A nanobody against a CheY-like receiver domain

A tryptophan on a helix lay at the heart of this site, with small, mostly nonpolar residues and a methionine-bearing loop nearby. The target was the chemotaxis protein CheY, or a CheY-like receiver domain, from Paracoccaceae. All structures and binding effects here were computed, not measured, and could be mistaken.

Target sequence: MSTLNLAGRRIFVVEDEALLAWDICAQIEACGGVVIGPAMSLAAAHDALQENSDLDGSVLDIRLGKEMAYPLIEPLEHAGVPVVFASSESREGIPSRYAHIPLFRKPIDFRQVAKQLFTGR

Starting nanobody: QVKLQQSGGGLVQPGGSLRLSCAASESVVSSAFLGWYRQAPGNQRELVATIFPDGSTKYADSVKGRFTISRDNAKNTVYLQMNNLEPGDTAVYYCNLFLLGSDDFFRSYWGQGTQVTVSS

The two are predicted to dock like this:
Amino acid sequence: MSTLNLAGRRIFVVEDEALLAWDICAQIEACGGVVIGPAMSLAAAHDALQENSDLDGSVLDIRLGKEMAYPLIEPLEHAGVPVVFASSESREGIPSRYAHIPLFRKPIDFRQVAKQLFTGR
Amino acid sequence: QVKLQQSGGGLVQPGGSLRLSCAASESVVSSAFLGWYRQAPGNQRELVATIFPDGSTKYADSVKGRFTISRDNAKNTVYLQMNNLEPGDTAVYYCNLFLLGSDDFFRSYWGQGTQVTVSS
């Protein structure tokens, strides 16, 4: 597999499970990326968005405990930040207004995610 | 703010051994994900070894059987014992600590790096 180089790209991560958060961070950092987060909750994710500019991509867990990550989508898209979903579940139940957002099943292989986030780069 | 201080690198002959140490400024080693990474010139940083909060370990295939990660919770220190060193192990080695903060952010902390050089 060819070597992925993120070249310092800033990847926003929202994930509430520690092992998965650790794993995606390790993958991103191994490829030369910078992780913003991981934020464990919707509230922490909103704080991160207010405090950080120049995000290059984002990986959102759909379910954050009892909350859903959907409120993060409009601010991210308004800022021109590519978004992908990470989920242990199927696409069933995702509102049709988010059908354009790619879905990756956990556990994530970030090399596959990066191709989706940075196609045409 | 957790700070990581590394020590123990150096120059060694092929087949030799080194022990790397990484001391944390706070009592967090028993609850964190702990790792050792390495980066050779011109290469991306790679994960070498991990010890998880439950004490289990995982190693890169290239170092299995030769390297051992361990921790001493009383000393707040993580170690990497490197045996049967090869020229391909030449790199700067970084320790890493990954922890959930009280503000619902996971954070990664890095040591300053320690050069390991294996020369024939």

Numbering runs sequentially along each chain rather than following an antibody scheme. Each mutant was compared with the baseline, the best design up to that point.

The first mutant combined Phe33Tyr and Asp104Val. In the binder's CDR1, Phe33 had rested against the target's Ala18, Leu19 and Trp22. In CDR3, Asp104 had touched target Met40 and Ser41, hydrogen-bonding to Ser41 and, backbone to backbone, to Met40. The pair was predicted to weaken binding greatly, and no reliable pose emerged. Valine lacks a hydrogen-bonding side chain, though the added hydroxyl at 33 could also have mattered.

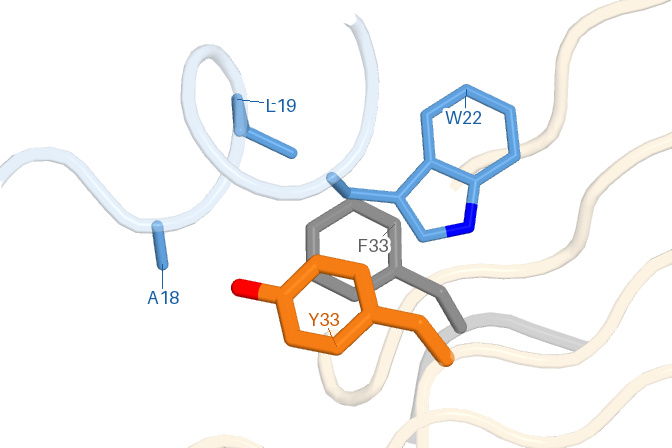
Phe33Tyr beside target Ala18, Leu19 and Trp22, with the old side chain gray, the new one orange and target residues blue. These views use one predicted model apiece and draw its polar contacts as dashes; the text counts only contacts that most of the models share.

Phe98Glu came with Asp104Ser, the partner of target Ser41 again being replaced. The binder's Phe98, in CDR3, had lain against target Ala21, Trp22, Cys25 and Pro38. This mutant was computed to be highly unfavorable and could not be placed with confidence. Burying a charge in that nonpolar patch was a plausible cost.

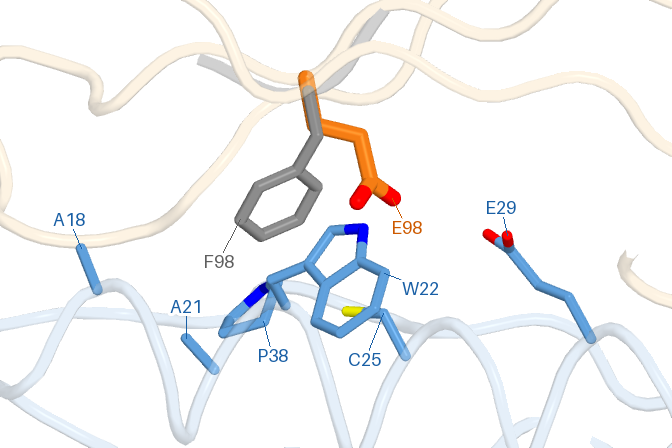
Phe98Glu laid onto the baseline pose, near target Ala21, Trp22, Cys25 and Pro38.

Thr50Asn altered a CDR2 residue that touched target Trp22, while Asp104Thr altered the contact with Met40 and Ser41. Together they were expected to hurt badly. The pose was uncertain, leaving open whether the amide at 50 or the lost carboxylate mattered more.

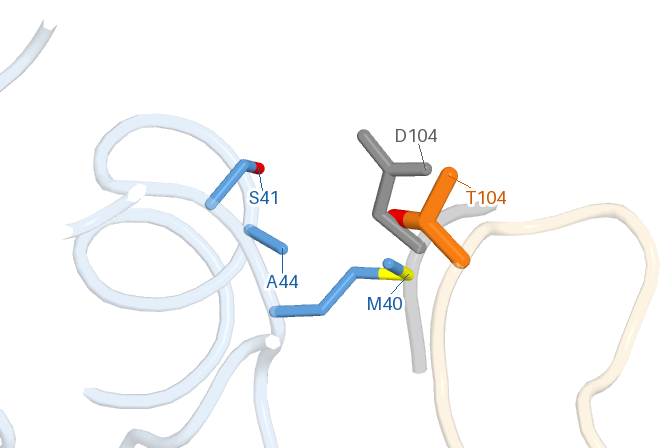
Asp104Thr near target Met40, Ser41 and Ala44.

Asp104Ser was then paired with Ser108Gly, at a CDR3 position that only grazed target Glu29. Binding was predicted to weaken sharply, with no dependable pose. Serine might have been a poor substitute beside target Ser41, or glycine might have loosened the loop.

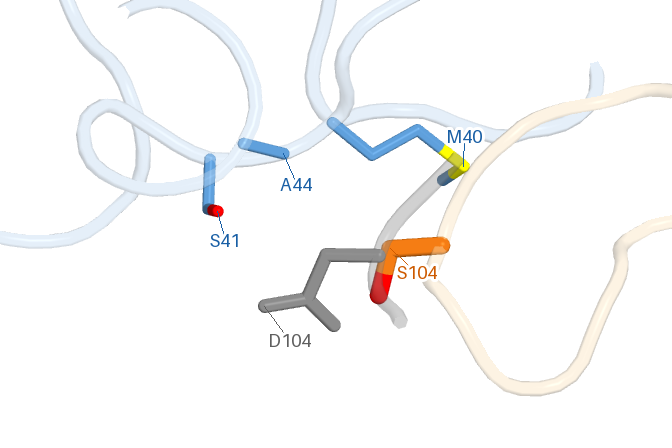
Asp104Ser near target Met40, Ser41 and Ala44.

Thr50Ala trimmed the binder's side chain beside target Trp22, and Phe105Ile replaced a CDR3 ring lying on target Gly37, Ala39, Ala44 and Ala48. The combination was computed to be favorable, and both replacements entered the baseline. Ala50 still touched Trp22, and Ile105 kept its predecessor's partners except Ala48. Compact nonpolar groups may have fitted these surfaces better, although neither replacement was tested alone.

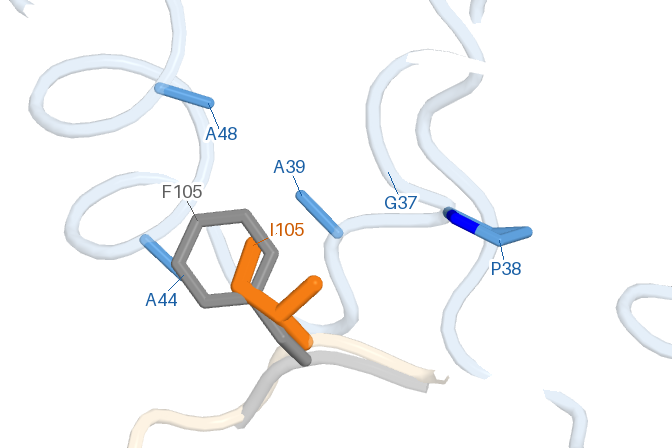
Phe105Ile among target Gly37, Ala39, Ala44 and Ala48.

Ser108Arg was tried by itself, in a baseline where the serine hydrogen-bonded to target Glu29. It was predicted to strengthen binding and was carried forward. Arg108 formed a salt bridge with Glu29 and lay against Cys25, so charge pairing and added packing probably both contributed. Elsewhere, the binder's Gln44 gained contact with target Cys31, while Phe98 left Pro38.

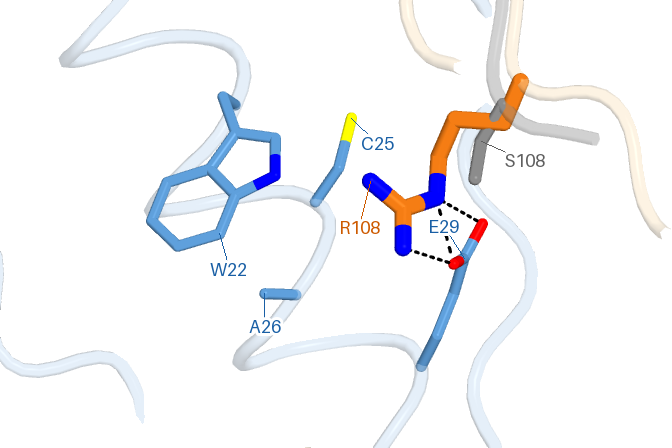
Ser108Arg near target Cys25, Ala26 and Glu29.

Phe33Leu and Ala50Val changed two binder residues on target Trp22, the phenylalanine also covering Ala18 and Leu19. This mutant was expected to hurt. Both new side chains touched Trp22, but Leu33 reached neither Ala18 nor Leu19. That loss was not necessarily the cause, since the branched valine might have crowded the tryptophan.

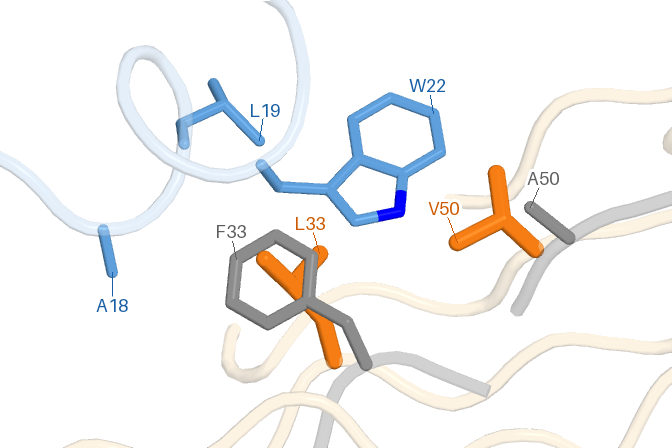
Phe33Leu and Ala50Val near target Ala18, Leu19 and Trp22.

Phe106Tyr accompanied Arg108His. The binder's Phe106, in CDR3, had nestled among target Ala18, Ala21, Pro38 and Met40, with a backbone hydrogen bond to Pro38, while Arg108 held the salt bridge to Glu29. The result was computed to be strongly unfavorable. Yet Tyr106 kept those contacts and added a hydrogen bond to Ala18's backbone, and His108 hydrogen-bonded to Glu29 and touched Cys25 and Val35. Burying a hydroxyl or losing the salt bridge might have been costly, but the contacts did not explain so large a drop.

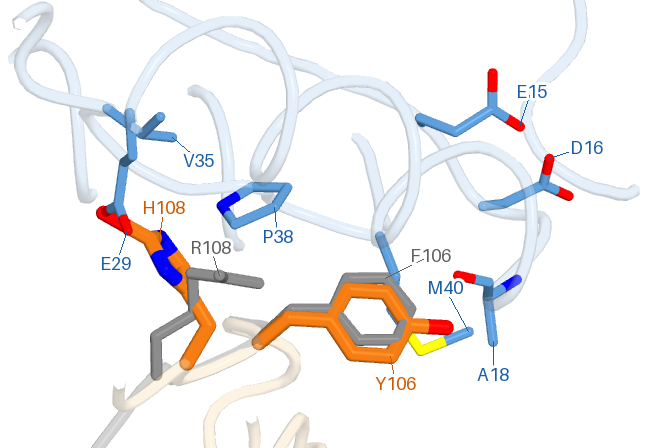
Phe106Tyr and Arg108His near target Ala18, Glu29, Val35, Pro38 and Met40.

Leu100Ile changed a CDR3 contact with target Met40, and Arg108Ile replaced the partner of Cys25 and Glu29. Binding was predicted to stay about the same, and the baseline was retained. Ile100 still met Met40, while Ile108 rested on Cys25 and Ala26. The binder's Tyr37, Arg45 and Asn96 picked up contacts as Gln44 and Leu47 lost others. The salt bridge thus seemed dispensable, perhaps offset by packing.

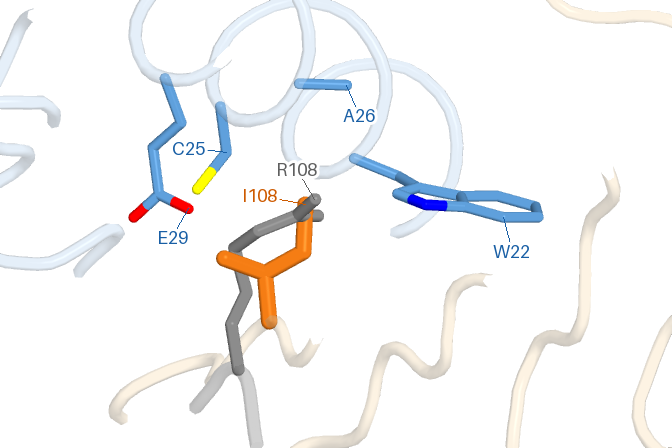
Arg108Ile near target Cys25, Ala26 and Glu29.

Phe52Pro, alone, replaced a CDR2 ring that lay on target Leu19 and Trp22. It was expected to hurt severely. Pro52 made no lasting contact with the target, so the likely cost was lost nonpolar packing, possibly compounded by proline's constraint on the backbone.

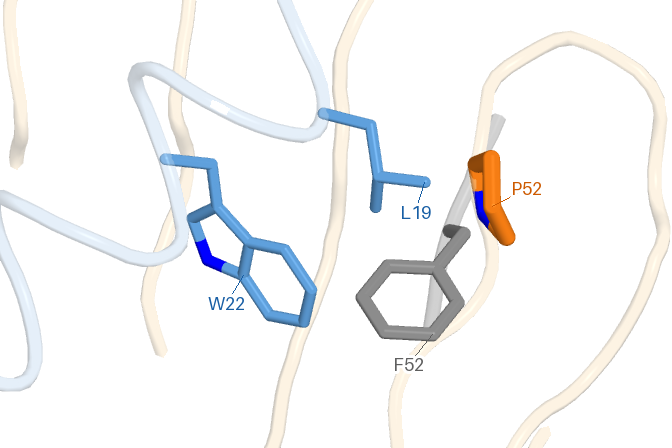
Phe52Pro beside target Leu19 and Trp22.

Phe33Asn exchanged the ring on target Ala18, Leu19 and Trp22 for a small amide, and Arg108Ser restored the original residue facing Cys25 and Glu29. The pair was predicted to strengthen binding and became the baseline. Asn33 touched only Trp22, and Ser108 hydrogen-bonded to Glu29. The binder's framework residues Tyr37, Gln44 and Arg45 now met target Ala26, Arg111 and Ala30, respectively, while Gln44 left Cys31 and Leu47 left Trp22. The nanobody may have settled differently against the helix. Because arginine had earlier outperformed serine, Asn33 was a plausible contributor, though it was never isolated.

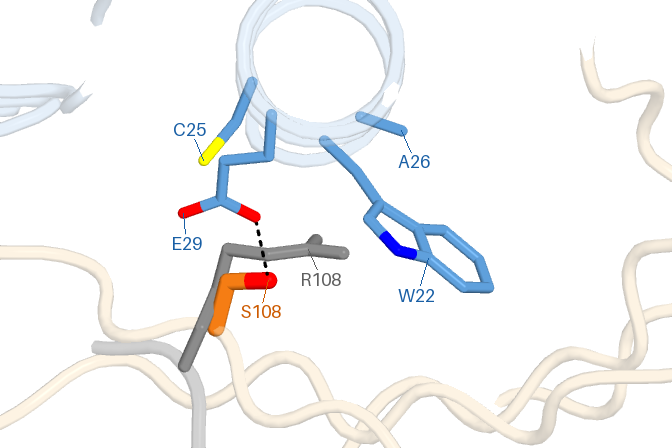
Arg108Ser near target Cys25, Ala26 and Glu29.

Ser108Gly was next made alone, at the serine bonded to target Glu29. It was computed to be very unfavorable and gave no trustworthy pose. Since isoleucine had been tolerated in another mutant without bonding to Glu29, glycine's flexibility or its lack of any side chain seemed a better explanation than the lost bond alone.

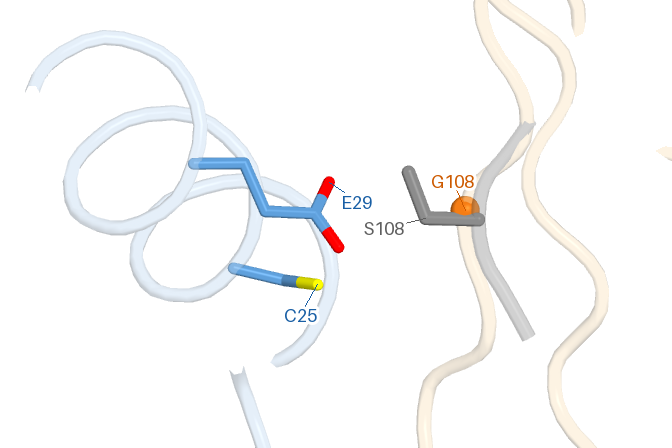
Ser108Gly laid onto the baseline pose, beside target Cys25 and Glu29.

Leu100Phe and Asp104Leu both changed binder residues touching target Met40, the aspartate also bonding to Ser41. They were predicted to weaken binding drastically, and the pose was unresolved. Leucine's side chain could not bond to Ser41, and the larger ring may have crowded Met40.

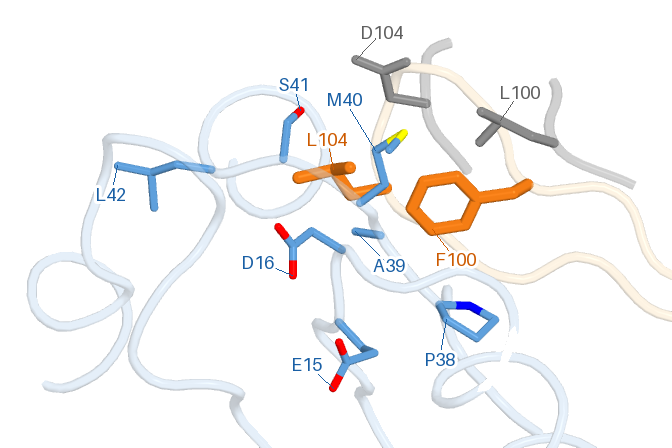
Asp104Leu and Leu100Phe laid onto the baseline pose, near target Ala39, Met40 and Ser41.

Leu34Glu changed a CDR1 residue that scarcely brushed target Trp22, and Phe98Tyr added a hydroxyl to the ring on Ala21, Trp22 and Cys25. This mutant was expected to hurt greatly and had no convincing placement. Position 34 usually faces a nanobody's core, so a charge there could have disturbed the fold, while the hydroxyl may have suited the nonpolar patch poorly.

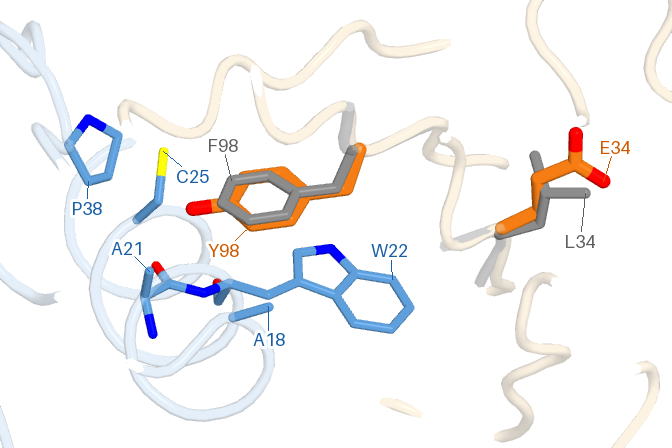
Phe98Tyr and Leu34Glu laid onto the baseline pose, near target Ala21, Trp22 and Cys25.

Phe98Asn, at that same target patch, was combined with Leu100Phe beside target Met40. The pair was computed to be deeply unfavorable, without a reliable pose. A small amide probably could not replace the ring's packing, although added bulk at 100 was also suspect.

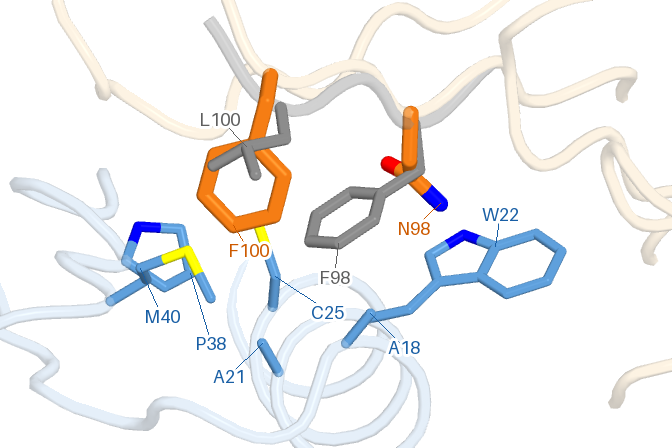
Phe98Asn and Leu100Phe laid onto the baseline pose, near target Ala21, Trp22, Cys25 and Met40.

Leu34Ile altered the binder's marginal contact with target Trp22, and Phe52Trp enlarged the ring on Leu19 and Trp22. Binding was predicted to weaken substantially. Both residues kept the same partners, so the contacts offered no explanation. The indole's size or a change in core packing might have been responsible.

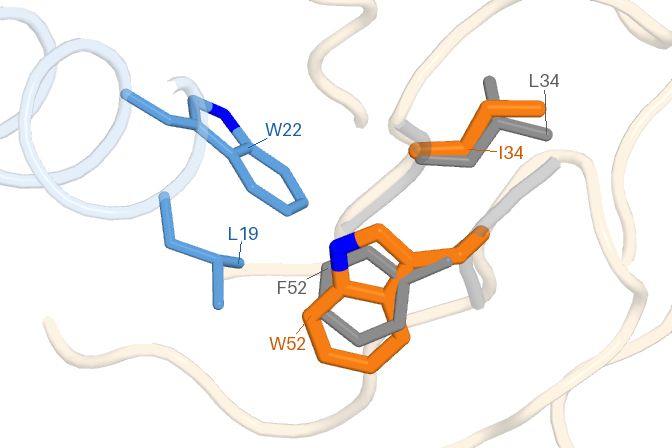
Phe52Trp and Leu34Ile near target Leu19 and Trp22.

Phe98Asp and Phe106His replaced the binder's rings on either side of target Ala21, one reaching Trp22 and Cys25, the other Ala18, Pro38 and Met40. They were expected to hurt heavily, and no confident placement was found. Polar groups probably made poor partners for this nonpolar surface.

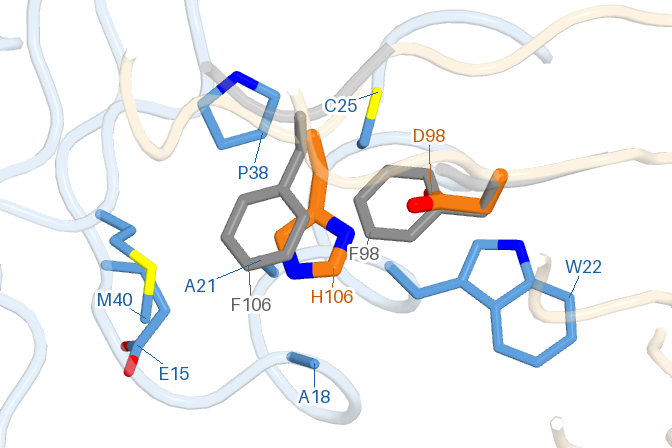
Phe106His and Phe98Asp laid onto the baseline pose, near target Ala18, Ala21, Trp22, Pro38 and Met40.

The best design overall carried Phe33Asn, Thr50Ala and Phe105Ile, with position 108 back at serine. It was predicted to bind far better than the starting nanobody, with a confidently modelled interface.

Final nanobody: QVKLQQSGGGLVQPGGSLRLSCAASESVVSSANLGWYRQAPGNQRELVAAIFPDGSTKYADSVKGRFTISRDNAKNTVYLQMNNLEPGDTAVYYCNLFLLGSDDIFRSYWGQGTQVTVSS

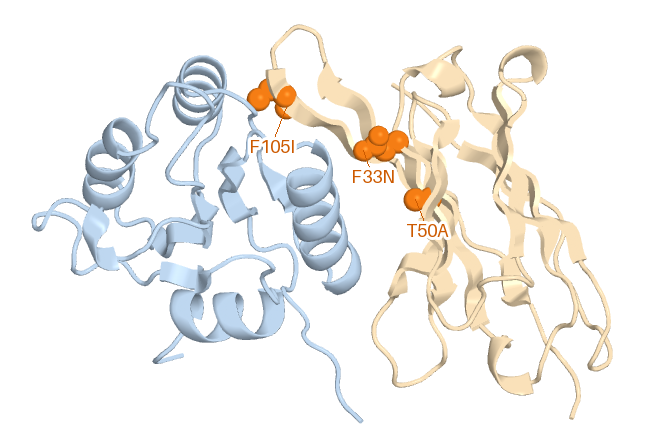
The final complex, with the target pale blue, the binder pale orange and side chains that differ from the start as orange spheres.

The predictions favored a binder that surrounded target Trp22, using phenylalanines at 52 and 98, small residues at 33 and 50, and a hydrogen bond from Asn96. Along the target's loop from Gly37 to Ser41, they favored Phe106, isoleucine at 105, leucine or perhaps isoleucine at 100, and Asp104, with backbone bonds to Pro38 and Met40 and a hydrogen bond to Ser41. Position 108, facing target Glu29, accepted serine, arginine or isoleucine depending on context, while the binder's Tyr37, Gln44, Arg45 and Trp110 extended the interface through the framework.

The clearest things to avoid were proline at binder position 52 and glycine at 108, each computed to be very unfavorable alone. The predictions also disfavored replacing Asp104 or Leu34, putting polar groups at 98 or 106, and adding bulk at 52 or 100, though that evidence came entirely from paired replacements.